Side-chain replacements in a minibinder against a Bacillales VOC family protein

The target is a VOC family protein from Bacillales: MQSQALHVIKNINCIYLPATNTEESAQWYMEHLGLELLRPVDANQAQLGIGSGQAIFLIRSQEPHNLNYTEIGGSEQCALTLEVQDLPSLYEKMKNAGAHVSDLEDNGSCGHNFFAYDPAGNKIDLWSGWPANN

The starting minibinder is: PSEEETQRALAQAEVRKNEIKELIEEFKKNPSEKLKKKIAYMLRMYALAAANYLPPAEIQAVFNEFDAAVDAANQ

Backbone model:
């Protein structure tokens, strides 16, 4: 019988994303994803809140950089998925605003998703959550 | 989690597993990069949702089935 785990790791409190221009990237997350600045933008970093104490930290890199990588099967992979309240509405707003977005994908029982690229080129997965039909 | 929540999670996992297996069969017949990416995405979401409810070996078996299909397509 597997014991009830006492989790050594209590939480994922933040992710660190590179930024080429911290102010530009912070504005992108605020404008398109509605995140809140937790303190005034500094030239070298910004802290953006998503609620419940979690944060996205933007860290200015010495050279242009992003967290994308090519996984073993050859596909471009991102570092994070963000669950979105009303994904179709966000998709249309971002597309109409000229944001760099992929097509909206129907994943059946796994919901819908699309990818967006922030000003530094970080690939962000935006996900609907689980379908509500059950 | 309640018994009702557990049974719902197990039923949902079964639905996702079956849908993924159907797509793997389609991939075997008509390989494409688009379908490969879709299956990979769905597998990770399946694993995320099922991790606390299903034995790890059952989850891994679905990944292994997909990996075998991809390897065969690369031959």
């Amino acid at each position: 019988m597997q014991s009830q785990a006492l989790h050594v790791i209590k939480n994922i409190n933040c992710i660190y994303l590179p930024a080429t221009n911290t102010e530009e990237s912070a504005q992108w997350y605020m404008e398109h994803l509605g995140l809140e600045l937790l303190r005034p933008v500094d030239a070298n970093q910004a802290q953006l809140g998503i609620g419940s104490g979690q944060a996205i930290f933007l860290i200015r890199s010495q050279e242009p950089h992003n967290l994308n990588y090519t996984e073993i099967g050859g596909s471009e992979q991102c570092a994070l998925t963000l669950e979105v309240q009303d994904l179709p509405s966000l998709y249309e707003k971002m597309k109409n605003a000229g944001a760099h977005v992929s097509d909206l994908e129907d994943n059946g029982s796994c919901g819908h998703n699309f990818f967006a690229y922030d000003p530094a080129g970080n690939k962000i997965d935006l996900w609907s959550g689980w379908p509500a039909n059950n | 989690p309640s018994e009702e929540e557990t049974q719902r999670a197990l039923a949902q996992a079964e639905v996702r597993k079956n849908e993924i297996k159907e797509l793997i069969e389609e991939f075997k017949k008509n390989p494409s990069e688009k379908l490969k990416k879709k299956i990979a995405y769905m597998l990770r979401m399946y694993a995320l949702a099922a991790a606390n409810y299903l034995p790890p070996a059952e989850i891994q078996a679905v990944f292994n089935e997909f990996d075998a299909a991809v390897d065969a397509a690369n031959q």

The structures and binding effects described here are all computed rather than measured.

In the first round, replacing the binder's Arg16 with Phe, Lys38 with Glu and Met42 with His makes predicted binding much weaker. In the parent sequence, Arg16 lies against the target's Ser109, Cys110 and Trp130 and hydrogen-bonds to the Ser109 backbone, Lys38 bonds to the Asp106 backbone, and Met42 rests on Asn107 and Cys110. The variant cannot be placed reliably, so the blame cannot be divided, and the starting design remains the parent.

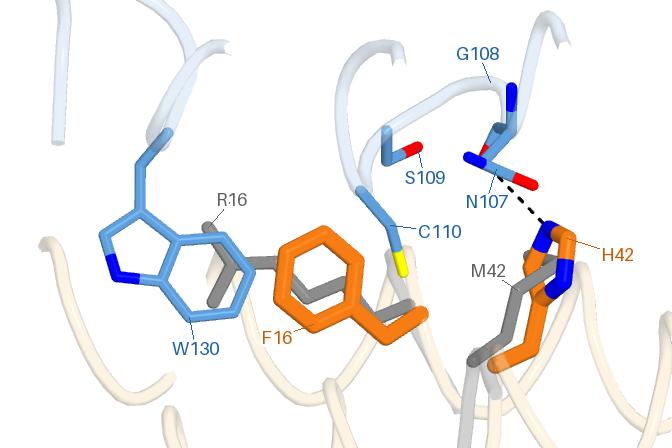
Arg16 to Phe and Met42 to His near the target's Asn107, Ser109, Cys110 and Trp130, with old side chains gray, new ones orange and target residues blue. Dashes in these pictures mark polar contacts in a single prediction; the discussion ignores those that don't recur across predictions.

I'd call the next set, Arg16 to Asp, Lys36 to Leu and Lys37 to Asn, a predicted loser for binding. On the binder's second helix, Lys36 had bonded to the target's Gly73 backbone and Lys37 had leaned on Ser75. Three long, positive side chains go at once, which may matter, but the new arrangement is too uncertain to read.

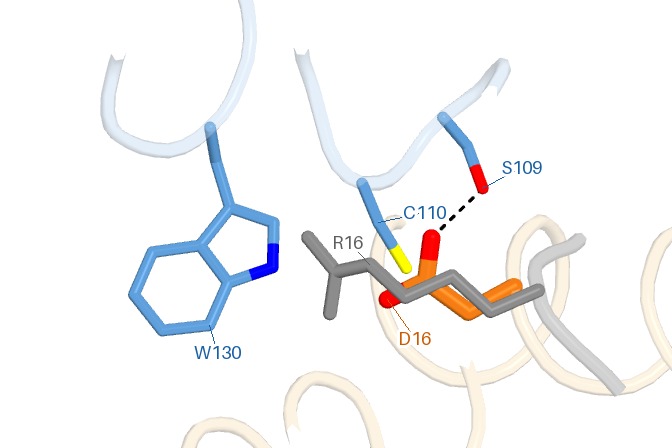
Arg16 to Asp beside the target's Ser109, Cys110 and Trp130.

Predicted binding after Thr6 to Val and Ala49 to Gly is essentially unchanged. Position 6 has no lasting contact with the target either way. Removing the Ala49 methyl loosens the contact with the target's Trp130, apparently at little cost. Neither replacement is kept.

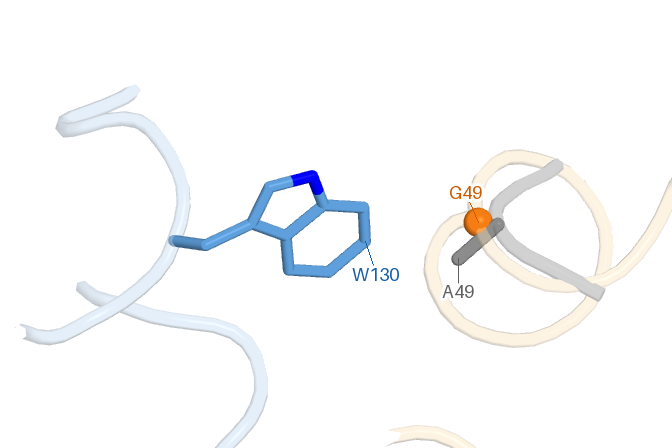
Ala49 to Gly beside the target's Trp130.

The variant with Glu19 to Gln, Tyr41 to Phe and Arg44 to Val models as a severely compromised binder. Glu19 had hydrogen-bonded to the target's Ser109, Tyr41 had bonded to Asp125 while lying on Asn107 and Asn113, and Arg44 had only grazed Gln77. Phe lacks the hydroxyl that suits Asp125, making it a suspect, though with no trustworthy complex I cannot single it out.

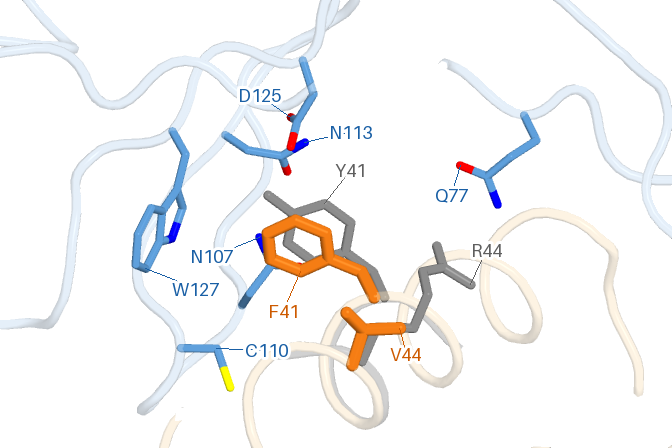
Tyr41 to Phe and Arg44 to Val near the target's Gln77, Asn107, Asn113 and Asp125.

Carrying Glu33 to Asp, Lys36 to Arg and Met45 to Leu, the binder is predicted to bind about as well as the parent. Leu45 covers the target's Cys110, Trp127 and Trp130 just as Met did. Arg36 trades the Gly73 bond for a salt bridge to Glu71 and a bond to Ser75, while Asp33 gives up a faint Ser75 contact. The binder's Arg16 also loses its backbone bond to Ser109. Gains and losses may cancel, and the parent stands.

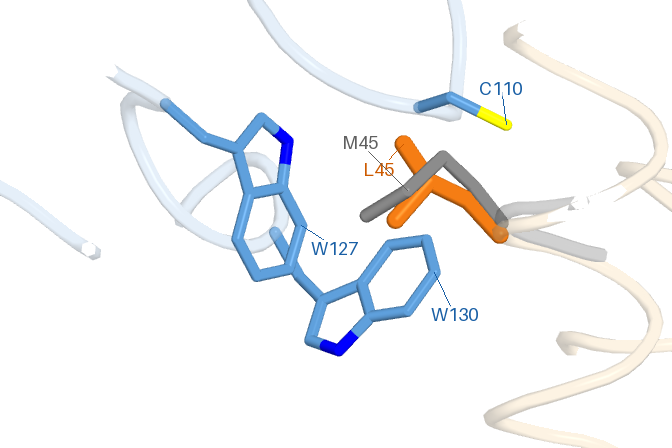
Met45 to Leu against the target's Cys110, Trp127 and Trp130.

Next come Arg16 to Ala, Lys34 to Asp and Arg44 to Lys, and the predicted call is no real effect. Ala16 hardly reaches the target's Ser109, Cys110 and Trp130, and Asp34 drops a marginal contact with Glu105, but Lys44 hydrogen-bonds to Gln77. Elsewhere, the binder's Lys37 leaves Ser75, while Gln12 settles on Trp130 and Tyr41 on Trp127, perhaps compensating for the shorter residue 16. The set is not kept.

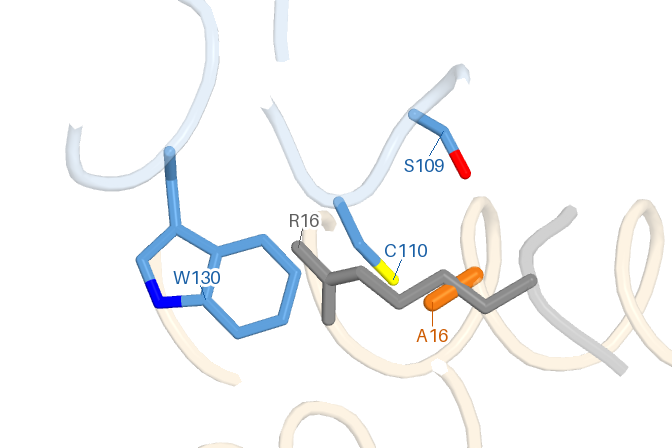
Arg16 to Ala beside the target's Ser109, Cys110 and Trp130.

Gln12 to Arg, Arg16 to Tyr and Arg44 to Leu together make modelled binding far weaker. Gln12 and Arg44 had only skimmed the target's Asn134 and Gln77, so Arg16 had the most to lose. A rigid ring may fit poorly where its flexible chain lay, but the variant yields no dependable structure to check.

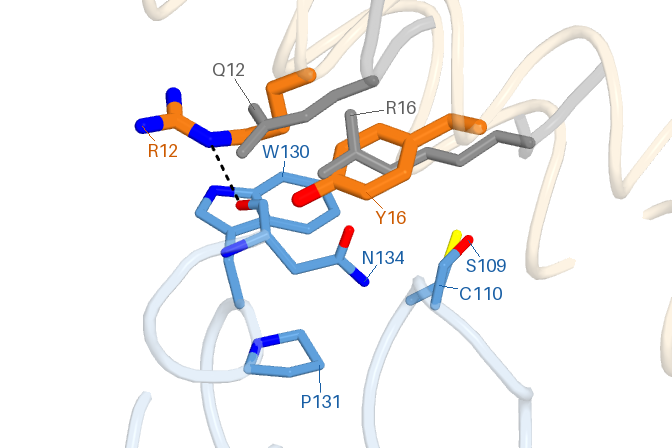
Arg16 to Tyr and Gln12 to Arg near the target's Ser109, Cys110, Trp130 and Asn134.

I'd call Gln12 to Gly, Met45 to Lys and Leu48 to Met a predicted winner, and this becomes the parent sequence. Lys45 keeps methionine's contacts with the target's Cys110, Trp127 and Trp130, and adds a hydrogen bond to Thr81 and a salt bridge to Asp125. Lysine seems well suited here, with a hydrocarbon stem for the tryptophans and a charged tip for the acid. The binder's Tyr41 also gains Phe115. Neither Gly12 nor Met48 makes steady contact, so Lys45 is the likeliest cause, though it is not tested alone.

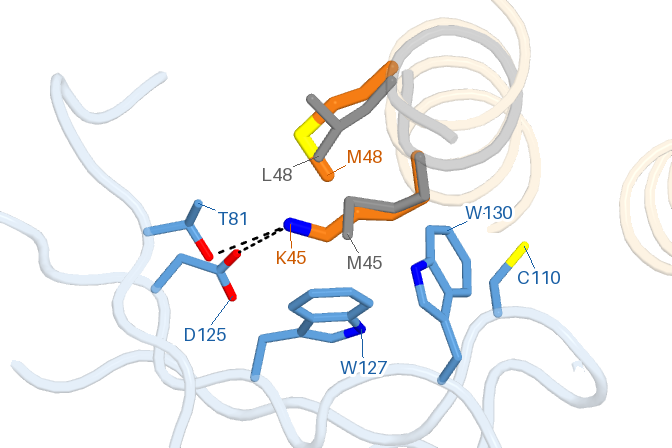
Met45 to Lys and Leu48 to Met near the target's Thr81, Cys110, Asp125, Trp127 and Trp130.

Binding after Thr6 to Val and Arg44 to Gln is improved in the prediction, and both are carried forward. Val6 stays clear of the target. Gln44 turns a glancing contact with the target's Gln77 into a hydrogen bond, a natural pairing of amides. The binder's Met48 now rests on Trp130, although Arg16 loses its bond to the Ser109 backbone. I suspect Gln44 and the adjusted fit matter more than the valine.

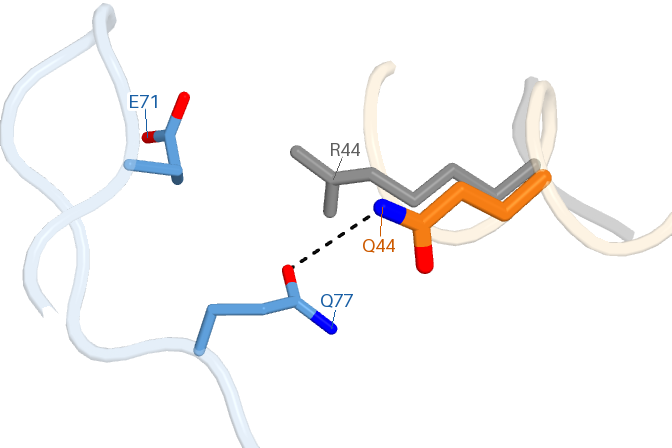
Arg44 to Gln near the target's Glu71 and Gln77.

The variant with Tyr41 to His and Tyr53 to Phe is computed to be a far poorer binder, with no credible placement on the target. Tyr53 sits in a binder loop without steady contact, whereas Tyr41 had spanned the target's Asn107, Asn113, Phe115, Asp125 and Trp127. The smaller histidine probably cannot both fill that space and reach Asp125 for a hydrogen bond.

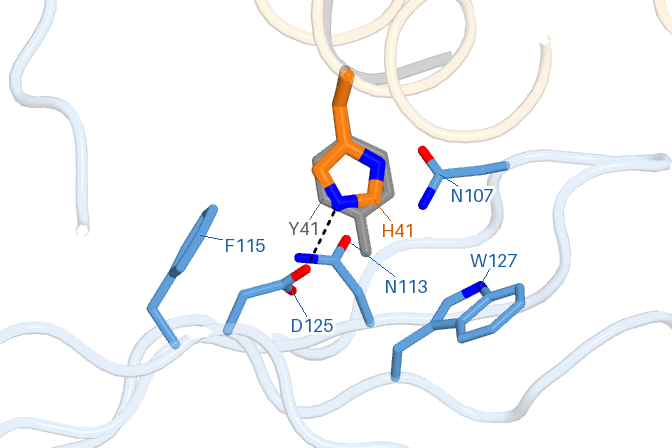
Tyr41 to His among the target's Asn107, Asn113, Phe115, Asp125 and Trp127.

Carrying Tyr46 to Ala and Ala49 to Gly, the binder improves in predicted binding and becomes the new parent. The contacts do not explain why: Tyr46 had only brushed the target's Trp130, Ala46 and Gly49 touch it lightly, and the binder's Glu19 slips off Gly108. Less bulk beside Trp130 may let the helix seat better. Gly49 brought no gain when paired with Val6 earlier, which points to Ala46 or the changed surroundings.

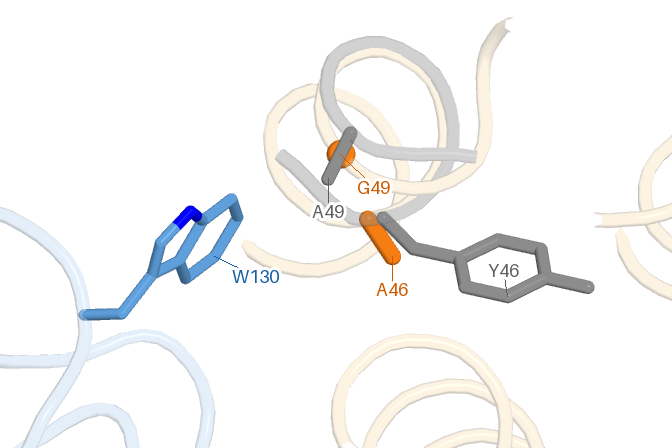
Tyr46 to Ala and Ala49 to Gly beside the target's Trp130.

For Arg16 to Ala with Gln44 to Arg, the predicted call is a large reduction in binding. Ala16 loses the target's Trp130, and Arg44 exchanges the Gln77 bond for a salt bridge to Glu71. The binder's Lys45 comes off Cys110 and Trp130, and Met48 off Trp130 too. Ala16 was tolerated earlier, when Gln12 could cover that tryptophan. With Gly12 it may be more costly, though Arg44 could share the blame.

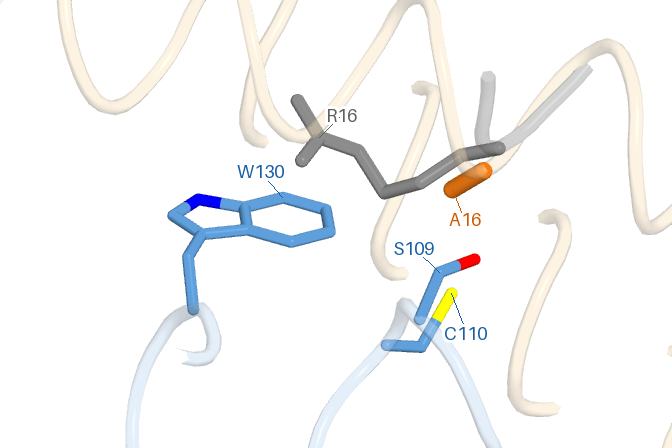
Arg16 to Ala near the target's Ser109, Cys110 and Trp130.

Arg16 to Gln with Lys45 to Tyr makes expected binding much weaker, leaving no well-defined complex. Both original residues had lain against the target's Cys110 and Trp130. Tyrosine cannot reproduce the lysine's salt bridge to Asp125 and may crowd the tryptophans, while glutamine has less reach than arginine.

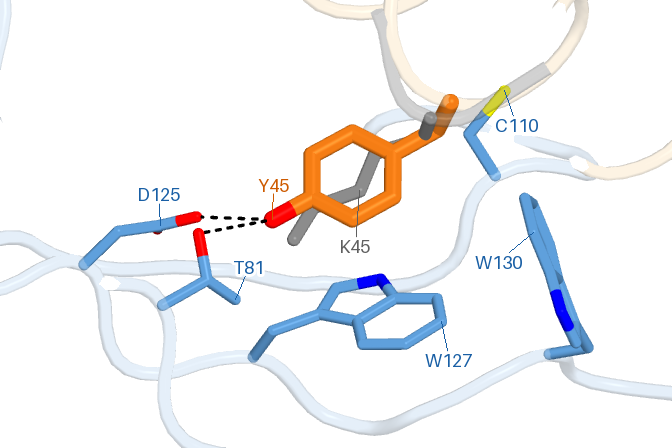
Lys45 to Tyr near the target's Thr81, Cys110, Asp125, Trp127 and Trp130.

I'd call Val15 to Ile with Arg16 to Thr a loser for modelled binding. Ile15 gives up a faint contact with the target's Ser109. Thr16 hydrogen-bonds to that serine but no longer covers Cys110 or Trp130, and the binder's Met48 also leaves Trp130. The new bond seems not to repay the lost coverage.

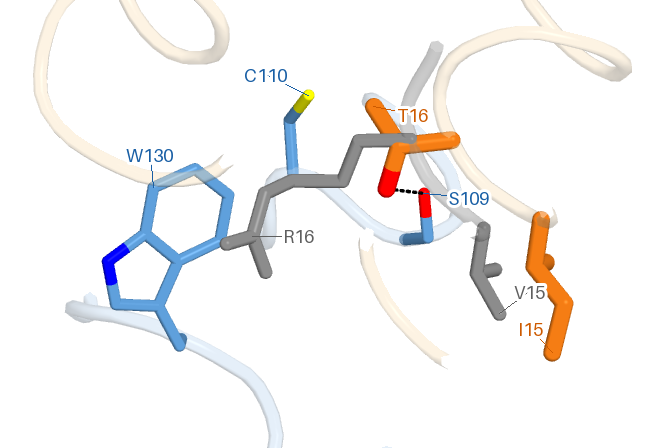
Arg16 to Thr and Val15 to Ile near the target's Ser109, Cys110 and Trp130.

Predicted binding after Glu19 to Tyr and Lys37 to Tyr is sharply reduced. Tyr37 gains contact with the target's Gly74 and Ser75, and the binder's Lys38 finds a bond to Asn107. However, Tyr19 merely grazes the turn where glutamate had bonded to both the backbone and side chain of Ser109. Losing that anchor probably outweighs the additions.

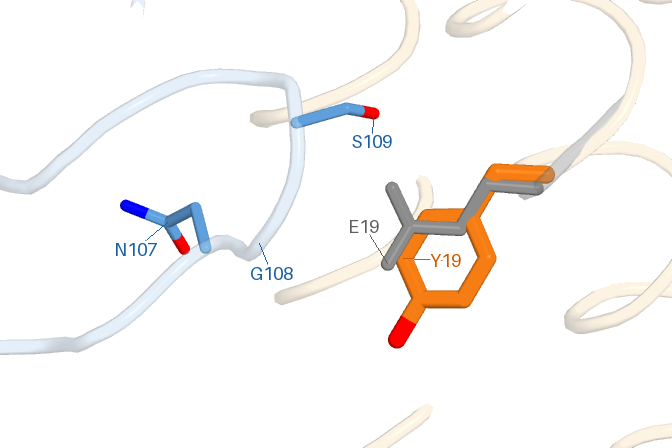
Glu19 to Tyr beside the target's Asn107, Gly108 and Ser109.

The variant with Arg16 to Trp and Gly49 to Ser behaves in the model as a badly compromised binder. Despite its size, Trp16 makes only slight contact with the target's Ser109 and Cys110 and misses Trp130. Ser49 now presses on Trp130, while the binder's Met48 loses it, Lys45 loses Cys110, and Tyr41 shifts from Phe115 to Trp127. Added bulk at either position may be unseating the second helix.

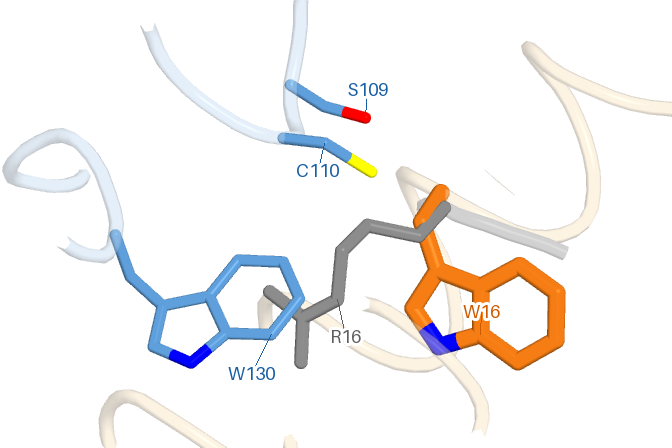
Arg16 to Trp beside the target's Ser109, Cys110 and Trp130.

Carrying Glu19 to Asp, Met42 to Gln and Gly49 to Ser, the binder is strongly impaired in predicted binding. The shorter Asp19 still bonds to the target's Ser109 but loses the backbone bond. Gln42 keeps methionine's contacts with Asn107 and Cys110, though with a polar group that is costlier to bury, and Ser49 again meets Trp130. These modest contact changes do not fully account for so large a drop.

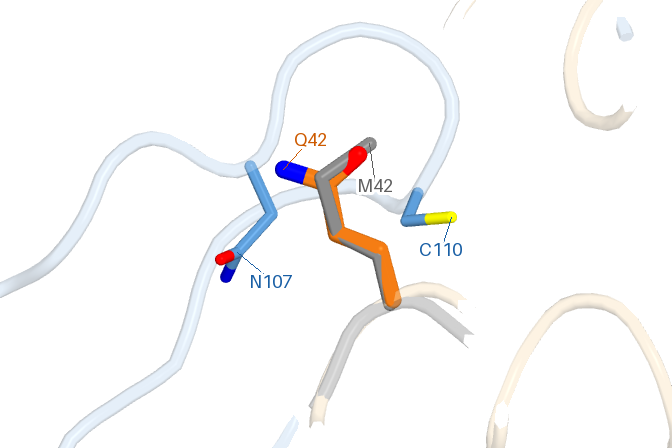
Met42 to Gln against the target's Asn107 and Cys110.

With Tyr41 to Thr and Met48 to Arg, the predicted call is greatly reduced binding. Thr41 keeps only a trace of contact with the target's Asn107, abandoning Asn113, Phe115 and Asp125. Arg48 scarcely meets Trp127, where methionine had covered both it and Trp130. The binder's Lys38 and Lys45 also lose their bonds to Asp106 and Thr81, suggesting that the whole helix has loosened.

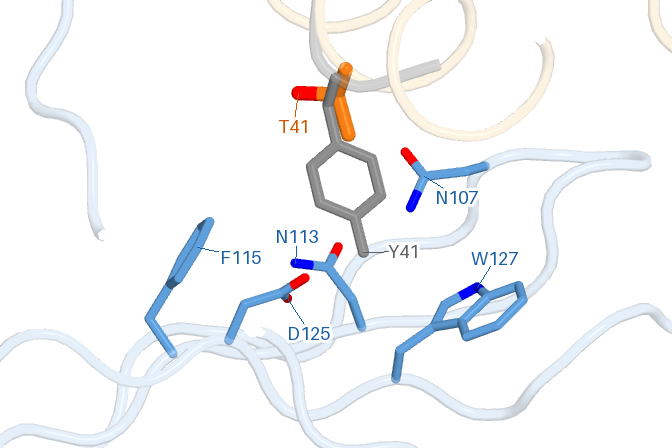
Tyr41 to Thr among the target's Asn107, Asn113, Phe115, Asp125 and Trp127.

The best design is therefore the parent left by round eleven, carrying Val6, Gly12, Gln44, Lys45, Ala46, Met48 and Gly49. It is predicted to bind far better than the start, with a confidently modelled interface: PSEEEVQRALAGAEVRKNEIKELIEEFKKNPSEKLKKKIAYMLQKAAMGAANYLPPAEIQAVFNEFDAAVDAANQ

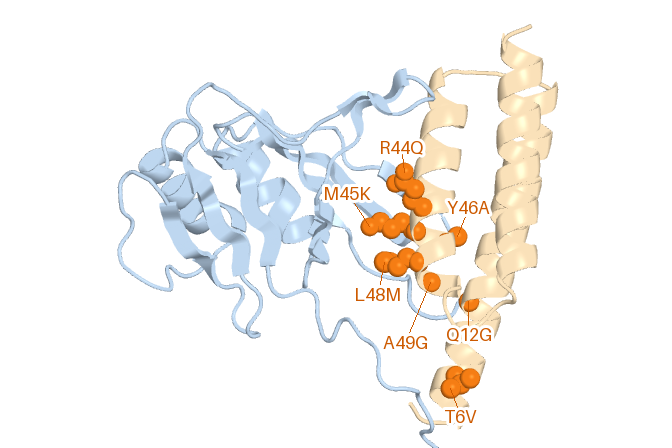
The whole final complex, with the target pale blue, the binder pale orange and side chains that differ from the start as orange spheres.

The predictions favor a binder whose second helix carries Tyr41 and Lys45, both engaging the target's Asp125 while covering the neighboring aromatic residues. Around them, they favor flexible, nonpolar methionines at 42 for Asn107 and Cys110 and at 48 for Trp127 and Trp130, an amide at 44 for Gln77, and small residues at 46 and 49. Lys36 and Lys38 supply bonds to the target's backbone at Gly73 and Asp106. On the first helix, the preference is for Glu19 to hold Ser109 and a long, flexible Arg16 across Cys110 and Trp130.

The changes to avoid, with the caution that each was tried alongside others, are any loss of Tyr41 or Glu19, rings at 16 or 45, polar residues at 42, arginine at 48 and serine at 49. A new hydrogen bond or salt bridge did not rescue predicted binding when coverage of the target's Trp130 was lost.